Substitutions in a nanobody modelled against an RNA recognition motif of Kluyveromyces lactis

The target was an RNA recognition motif (RRM) from Multiple RNA-binding domain-containing protein 1 of Kluyveromyces lactis. The site lay mainly on its β-sheet and an adjoining loop, where the aromatic F4, F49 and F51 sat among the basic K6, K33, K35 and K80, and extended to the terminal S82, H83 and R84. The binder was a nanobody (VHH) that engaged this surface with its CDR loops. All structures and outcomes described here were predicted by computation, and none was measured experimentally.

Target sequence: VSIFIKNLNFSTTSQQLTEKFKPFNGFVVAQVKTKPDPKQPGKTLSMGFGFAEFKTKEQANAVISAMEGTILDGHKLQLKLSHR

Starting nanobody: DVQLVESGGGLVQAGGSLGLSCAASGTISSFNERGWYRQAPGKQREMVATSVVDIPDDYADSAKGRFTISRDNAKNTVYLQMNSLKPEDTAVYYCNYKEFTPSSDDIQYWGQGTQVTVSS

Computed backbone of the complex, before any changes:
């Protein structure tokens, strides 16, 4: 079950997301989504959002309740269940 | 399977306008990036514009101020309005849908392309 994470500072890394979400029960993986930097071949830029995956919906909802609105790199996190 | 169908390409004079559309057939998750890319002969494919729900649209420097990406989520469609067209905008334009996944491998879908030709 995936959590969509919005309003990330462009400097926030997948490692930072992982460190923030890893302590929660059911954590699987976290990732900042990136795009190629058109001005620097071979480099990437953050898209300002990412995902964190948890084993159950209940675990994901608990994480959303605990982390919504918290500050990471000066930005208030916005979390929502990712719907397919 | 998801198939993307572009339309709206054609021949237009410099200074003119053209609207592209791309409809997806099949099921795609609501969290996706929709985008327009272009490739001129002898050049690499380049991003023109991309759109993600609740995230500001992104444009190549060459498109800013002239092109507008928009979307209709109910119709699974993405649009590119191109104004003040220049001959250097001549290219095959491709739409791309990218389904985001928690892994490093997003699922991508590409259209077959539509030719845009801008004459001087």
């Amino acid at each position: 079950v995936s959590i969509f994470i919005k309003n990330l500072n462009f400097s926030t890394t997948s490692q930072q997301l992982t460190e923030k979400f890893k302590p929660f029960n059911g954590f699987v993986v976290a990732q900042v989504k990136t795009k190629p930097d058109p001005k620097q071949p071979g480099k990437t830029l953050s898209m300002g959002f990412g995902f964190a995956e948890f084993k159950t919906k209940e675990q994901a909802n608990a994480v959303i309740s605990a982390m919504e609105g918290t500050i990471l790199d000066g930005h208030k996190l916005q979390l929502k269940l990712s719907h397919r | 399977d998801v198939q993307l169908v572009e339309s709206g390409g054609g021949l237009v004079q410099a200074g003119g306008s053209l609207g592209l559309s791309c409809a997806a057939s099949g099921t795609i998750s609501s969290f996706n990036e929709r985008g327009w890319y272009r490739q001129a002969p002898g050049k690499q494919r380049e991003m023109v514009a991309t759109s993600v729900v609740d995230i500001p649209d992104d444009y190549a420097d060459s498109a800013k101020g002239r092109f507008t990406i928009s979307r209709d989520n109910a119709k699974n469609t993405v649009y590119l309005q191109m104004n003040s067209l220049k001959p250097e905008d001549t290219a095959v334009y491709y739409c791309n849908y990218k389904e985001f996944t928690p892994s490093s491998d997003d699922i991508q879908y590409w259209g077959q392309g539509t030719q845009v030709t801008v004459s001087s």

Residues are numbered sequentially along each chain, not by an antibody scheme. Every substitution was in the binder, and each mutant was built from and compared with the working design, the best obtained up to that point.

1. E33P in CDR1 was combined with T101R in CDR3. Binder E33 had grazed target M47, and the backbone of T101 had hydrogen-bonded to target K33. The mutant came out behind in the prediction and was set aside. It could not be placed reliably on the target. Proline may have distorted the loop, or arginine may have been repelled by the basic surface.

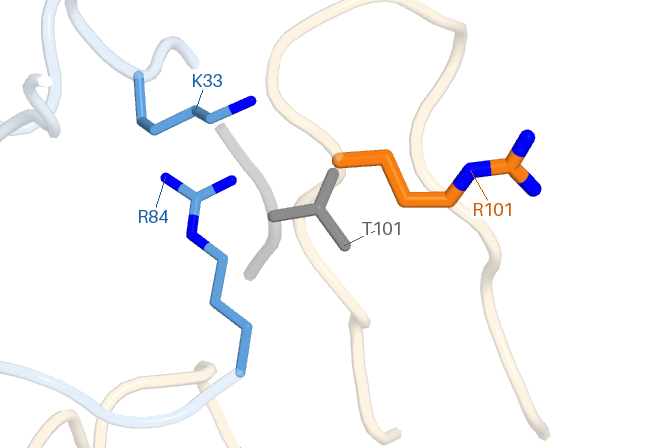
T101R is shown with target K33 and R84, with the old side chain gray, the new one orange and target residues blue. These views use one predicted model apiece and draw its polar contacts as dashes; the description keeps to bonds found in a majority of the models.

2. F31I replaced a CDR1 ring that had rested against target F4 and S82. A predicted loss followed, so the phenylalanine stayed. The binding mode became uncertain, perhaps because this version of the loop depended on the larger side chain to seat it.

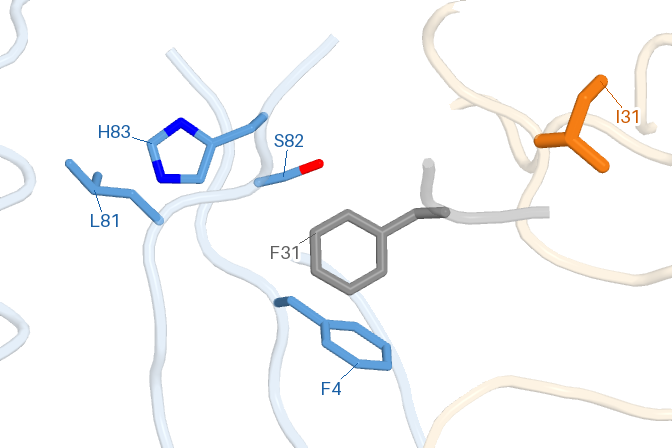
F31I, overlaid on the earlier design's pose, is shown with target F4, L81, S82 and H83.

3. D58G and S103G changed a CDR2 aspartate that had formed a salt bridge with target K35, and a CDR3 serine whose backbone had bonded to target K33. The pair fell behind in the prediction and was dropped. No dependable arrangement emerged. Removing the salt bridge was a plausible cause, though the substitutions were not separated.

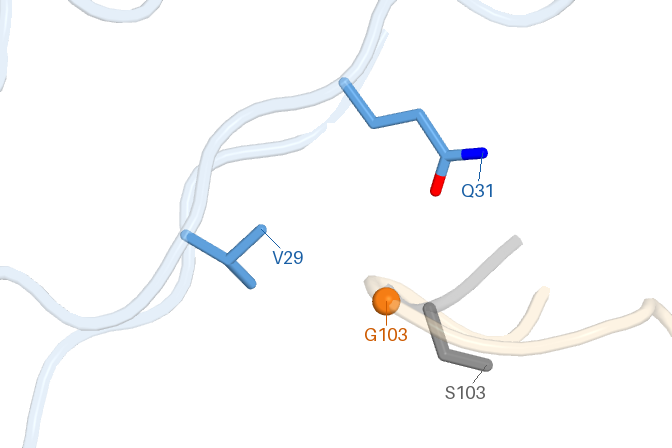
S103G is shown with target V29 and Q31.

4. S103G was next paired with P102V, replacing a CDR3 proline that had lain against target E53. This gave a predicted gain and became the working design. Binder V102 nestled against target V29, A30 and F51, the backbone bond at 103 moved from target K33 to Q31, and binder F31 reached target K80. A more flexible loop probably let valine settle on a nonpolar patch, although neither substitution could be credited alone.

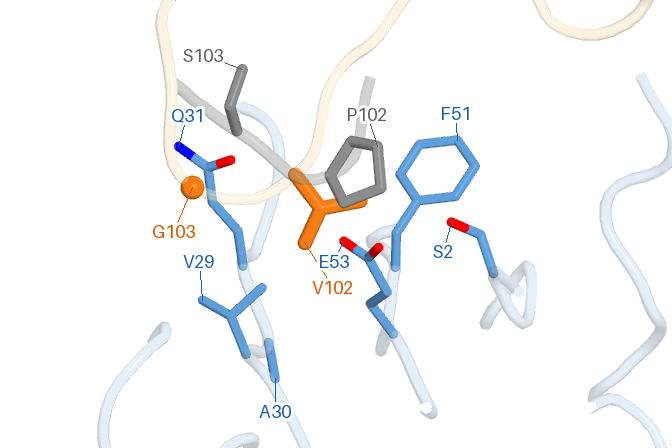
P102V and S103G are shown with target S2, V29, A30, Q31, F51 and E53.

5. F31K and V102D put charges at two nonpolar positions. Binder F31 had touched target F4, F51, K80 and S82, while V102 had covered target V29, A30 and F51. The predicted loss was large, and both were discarded. The complex was no longer well defined, consistent with the cost of stripping water from charged groups to bury them against hydrophobic residues.

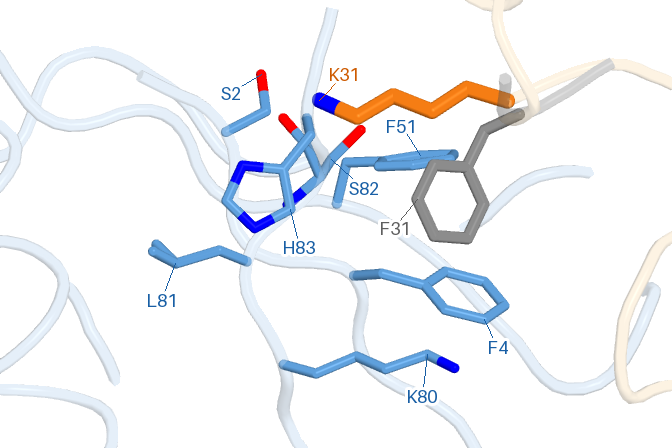
F31K, overlaid on the earlier design's pose, is shown with target S2, F4, F51, K80, L81, S82 and H83.

6. S30D accompanied F31I in CDR1. Binder S30 had hydrogen-bonded to the backbone of target H83, and F31 had lain against target F4, F51, K80 and S82. The mutant came out ahead in the prediction and was carried forward. D30 kept the bond, added another between the backbones and pressed against target S82 and H83; I31 retained the ring's partners except K80. Since F31I alone had lost ground, the extra anchoring by D30 or the altered CDR3 presumably made isoleucine acceptable.

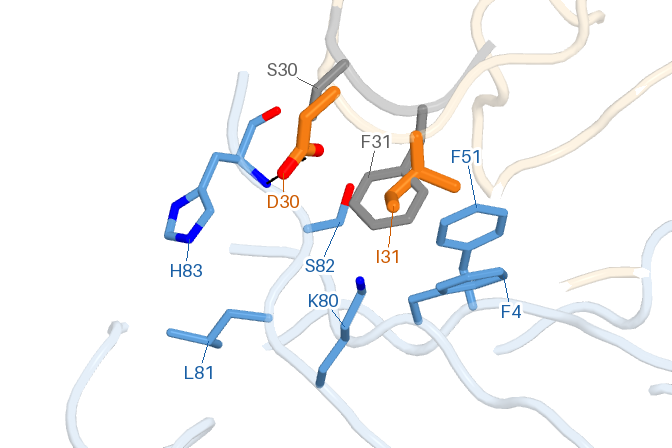
F31I and S30D are shown with target F4, F51, K80, L81, S82 and H83.

7. V53T in CDR2 and S104G in CDR3 altered peripheral residues, the first having brushed target F4 and the second target Q31 and K33. The result was a predicted gain, and both were retained. The new residues remained just as marginal, and binder S29 lost its hold on target R84, so the contacts did not explain the improvement.

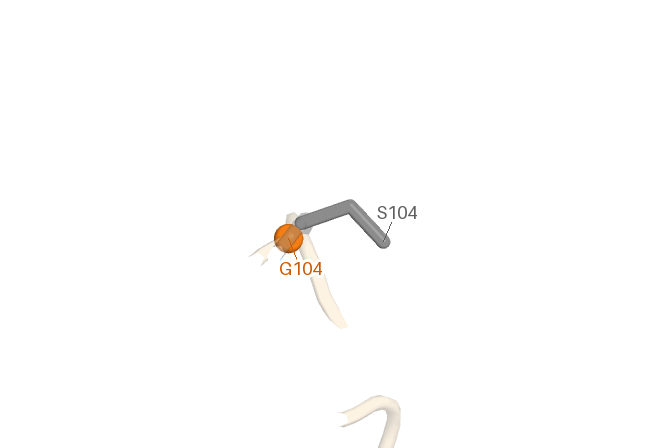
S104G is shown with no target residue near enough to be drawn.

8. S29R lengthened a CDR1 side chain that had only skimmed target H83 and R84. It moved ahead in the prediction and entered the working design. R29 lay against target R84, and the backbone of binder G104 bonded to target Q31, although D30 gave up a hydrogen bond to target H83. Arginines can stack despite their like charges, which may have helped here.

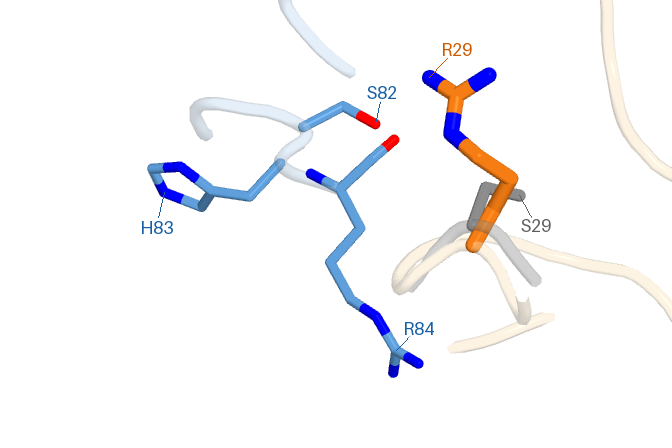
S29R is shown with target S82, H83 and R84.

9. I55E was made with G104I. In CDR2, I55 had sat against target F4, K6 and F49, while G104 had supplied the backbone bond to target Q31. This mutant finished far behind in the prediction and was not kept. Its position on the target was unresolved. Glutamate probably suited the aromatic surface poorly, and a branched residue may have strained the CDR3 turn.

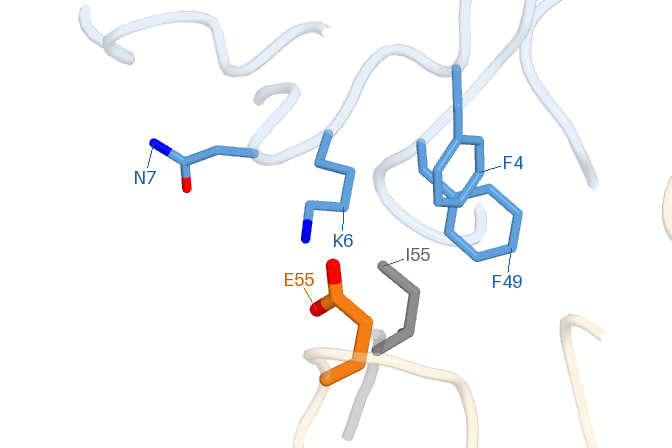
I55E is shown with target F4, K6, N7 and F49.

10. T53D introduced an acid where binder T53 had made glancing contact with target F4. It brought a predicted loss, and threonine remained. D53 nevertheless met target F4 and formed salt bridges with target K6 and K80, while G104 lost its bond to target Q31. Binder D54 already paired with both lysines, so a second carboxylate may have added more repulsion and desolvation cost than attraction.

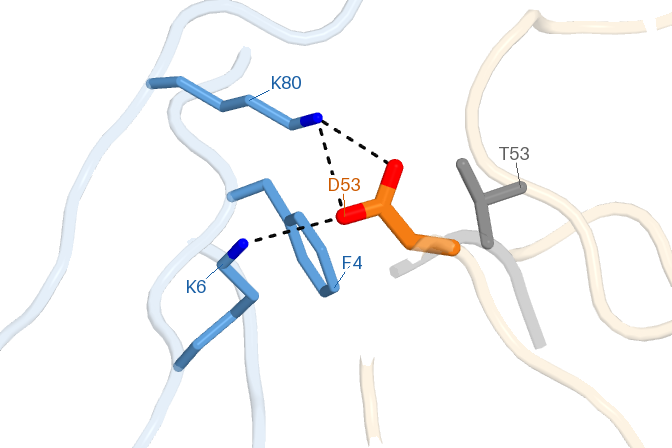
T53D is shown with target F4, K6 and K80.

11. I55F enlarged the binder side chain lying on target F4, K6 and F49. A large predicted loss ruled it out. The ring touched the same residues, but neighbouring binder D54 no longer fitted closely against target K6. The extra bulk may have displaced CDR2, suggesting that shape mattered as well as hydrophobicity.

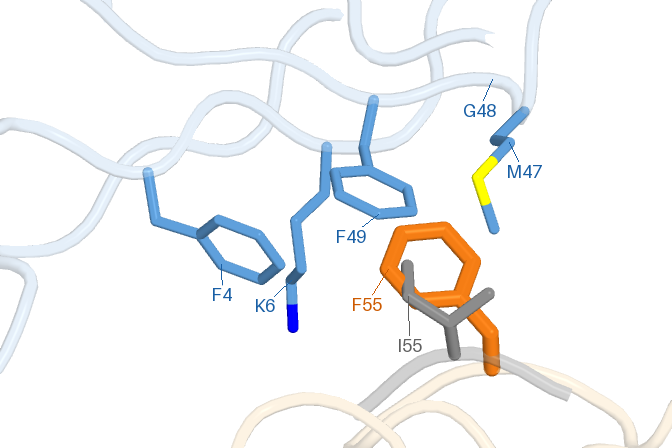
I55F is shown with target F4, K6, M47, G48 and F49.

12. D58I exchanged the binder's salt-bridge partner for target K35 for a hydrophobic residue. The mutant came out far behind in the prediction and was discarded. No trustworthy complex was obtained. Isoleucine could not balance the lysine's charge, which probably deprived CDR2 of an anchor.

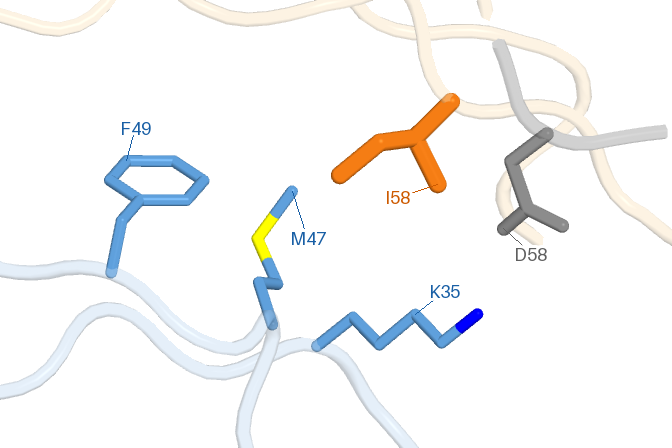
D58I is shown with target K35, M47 and F49.

13. D58E extended the same acid, paired with target K35, by a methylene group. The predicted loss was large, so aspartate stayed. The salt bridge survived, but binder I31 parted from target S82. Together with the glycine and isoleucine mutants, this implied that the position needed both negative charge and a short reach.

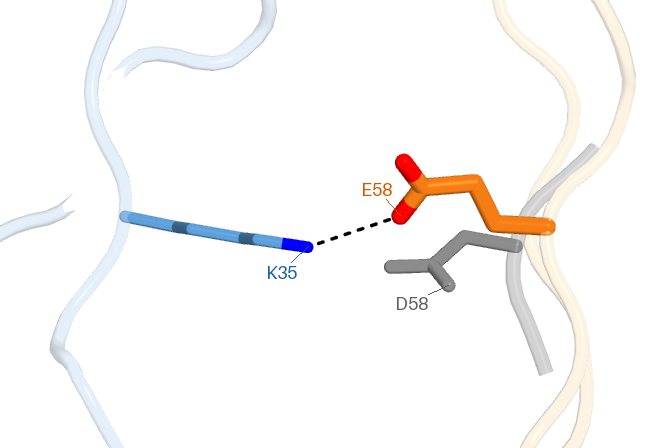
D58E is shown with target K35.

14. The reversion D30S was combined with V102I. Binder D30 had contacted and hydrogen-bonded to target S82 and H83, and V102 had fitted against target V29, A30 and F51. The prediction placed this mutant behind, leaving the working design unchanged. S30 only brushed its partners, I102 lost target A30, and G104 no longer bonded to target Q31. Weaker CDR1 anchoring or crowding in CDR3 could have been responsible.

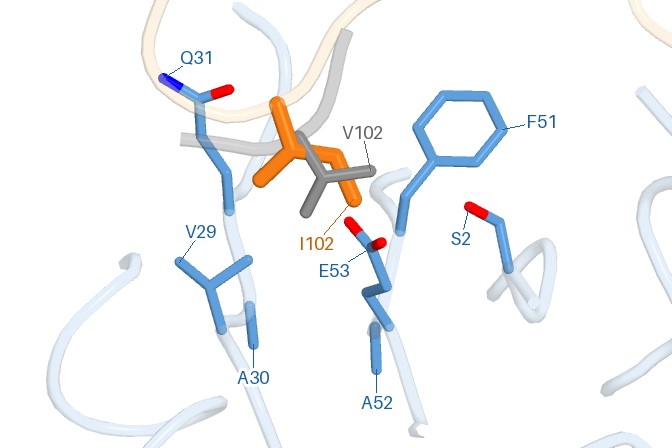
V102I is shown with target S2, V29, A30, Q31, F51, A52 and E53.

15. R29S and V52I changed the binder residues resting on target R84 and F49, respectively. They produced a large predicted loss and were dropped. Both contacts persisted and D30 regained a backbone bond with target H83, but G104 lost its bond to target Q31. Undoing S29R probably contributed, and the larger residue at 52 may have added to the cost.

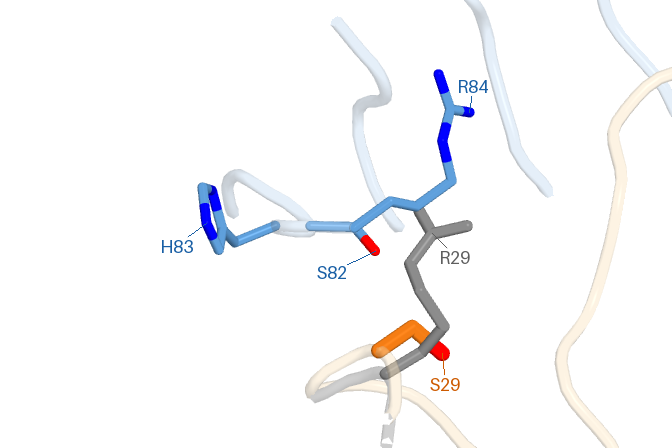
R29S is shown with target S82, H83 and R84.

16. I28L altered a CDR1 residue that had no stable contact with the target. The mutant trailed in the prediction, and isoleucine was kept. Leucine made no lasting contact either, yet D30 gained a backbone bond with target H83 while G104 lost its bond to target Q31. The effect was presumably indirect, through loop conformation.

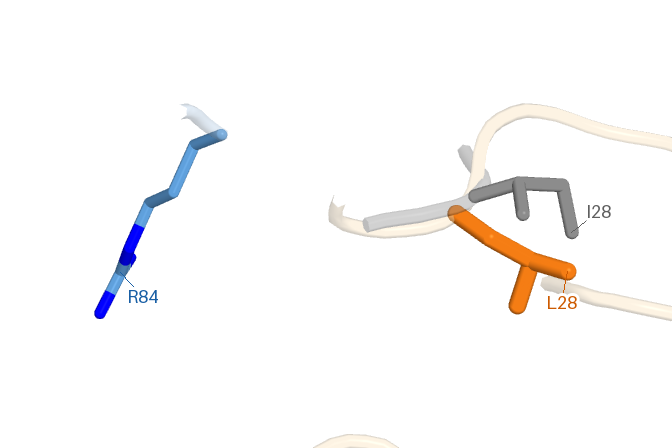
I28L is shown with target R84.

17. D54N and I55V altered adjacent CDR2 residues. D54 had formed salt bridges with target K6 and K80, and I55 had covered target F4, K6 and F49. The pair came out far behind in the prediction and was not adopted. The model did not settle on a convincing complex. Neutralizing the acid, shrinking the hydrophobic contact, or both may have loosened the loop.

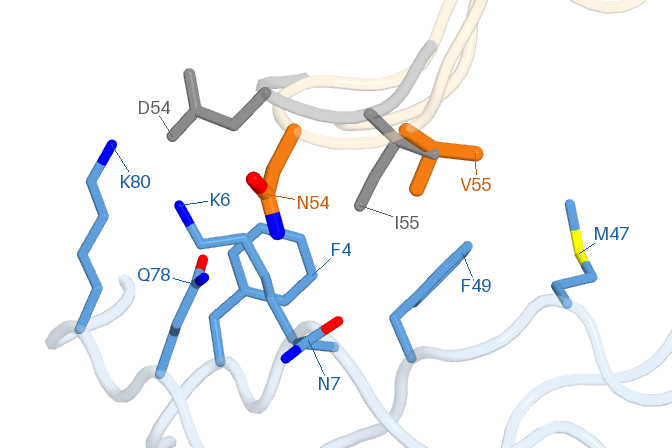
I55V and D54N, overlaid on the earlier design's pose, are shown with target F4, K6, N7, M47, F49, Q78 and K80.

18. E33L was paired with G104E. Binder E33 had lightly touched target M47, and the G104 backbone had bonded to target Q31. The outcome was a large predicted loss, and neither was retained. L33 remained marginal, while E104 lost the bond and only grazed target K33. Binder D30 and I31 also lost interactions with target S82, and V102 left target A30. As with G104I, a bulky residue may have disrupted the turn, though neither substitution at 104 was tested alone.

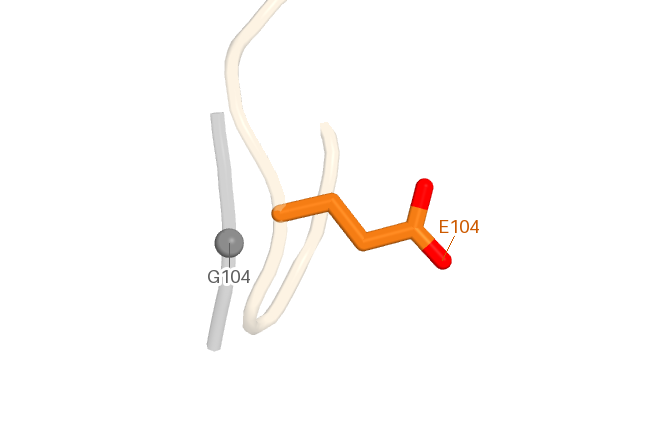
G104E is shown with no target residue near enough to be drawn.

The best design overall was mutant 8, which carried S29R, S30D, F31I, V53T, P102V, S103G and S104G. It came out far ahead of the starting nanobody in the prediction, and its interface was modelled with confidence.

Final nanobody: DVQLVESGGGLVQAGGSLGLSCAASGTIRDINERGWYRQAPGKQREMVATSVTDIPDDYADSAKGRFTISRDNAKNTVYLQMNSLKPEDTAVYYCNYKEFTVGGDDIQYWGQGTQVTVSS

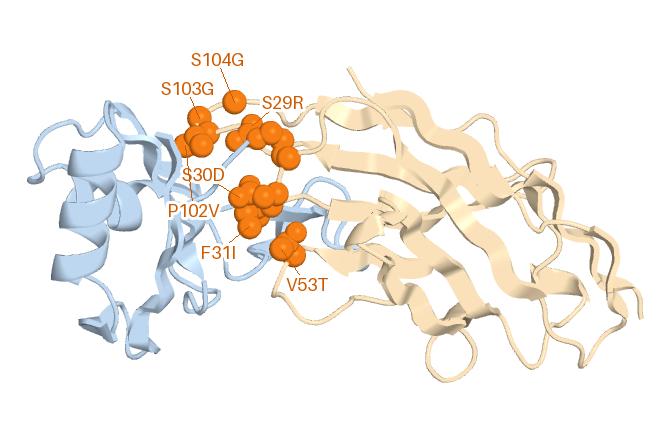
The final complex is shown with the target pale blue, the binder pale orange and the side chains that differ from the start as orange spheres.

For this target, the predictions favored a closely fitted hydrophobic centre bordered by short acids. Binder I31, V52, I55 and V102 covered target F4, F49 and F51 and the patch at target V29 and A30. Binder D54 paired with target K6 and K80, and D58 with target K35. In CDR1, R29 and D30 held the target's terminal S82 to R84, while in CDR3 the glycines at 103 and 104 offered backbone bonds to target Q31. Binder F100, the T101 backbone and D106 engaged target K33, although F100 and D106 were never varied.

The predictions disfavored mutants that put charges at binder positions 31, 55 or 102, or bulk at 55 or 104, though most of that evidence came from paired substitutions. Single substitutions argued more directly against phenylalanine at 55, a longer or nonpolar residue at 58, and an extra acid at 53. Keeping or even adding a salt bridge did not ensure a predicted gain; side chains apparently also had to fit without disturbing the other loops.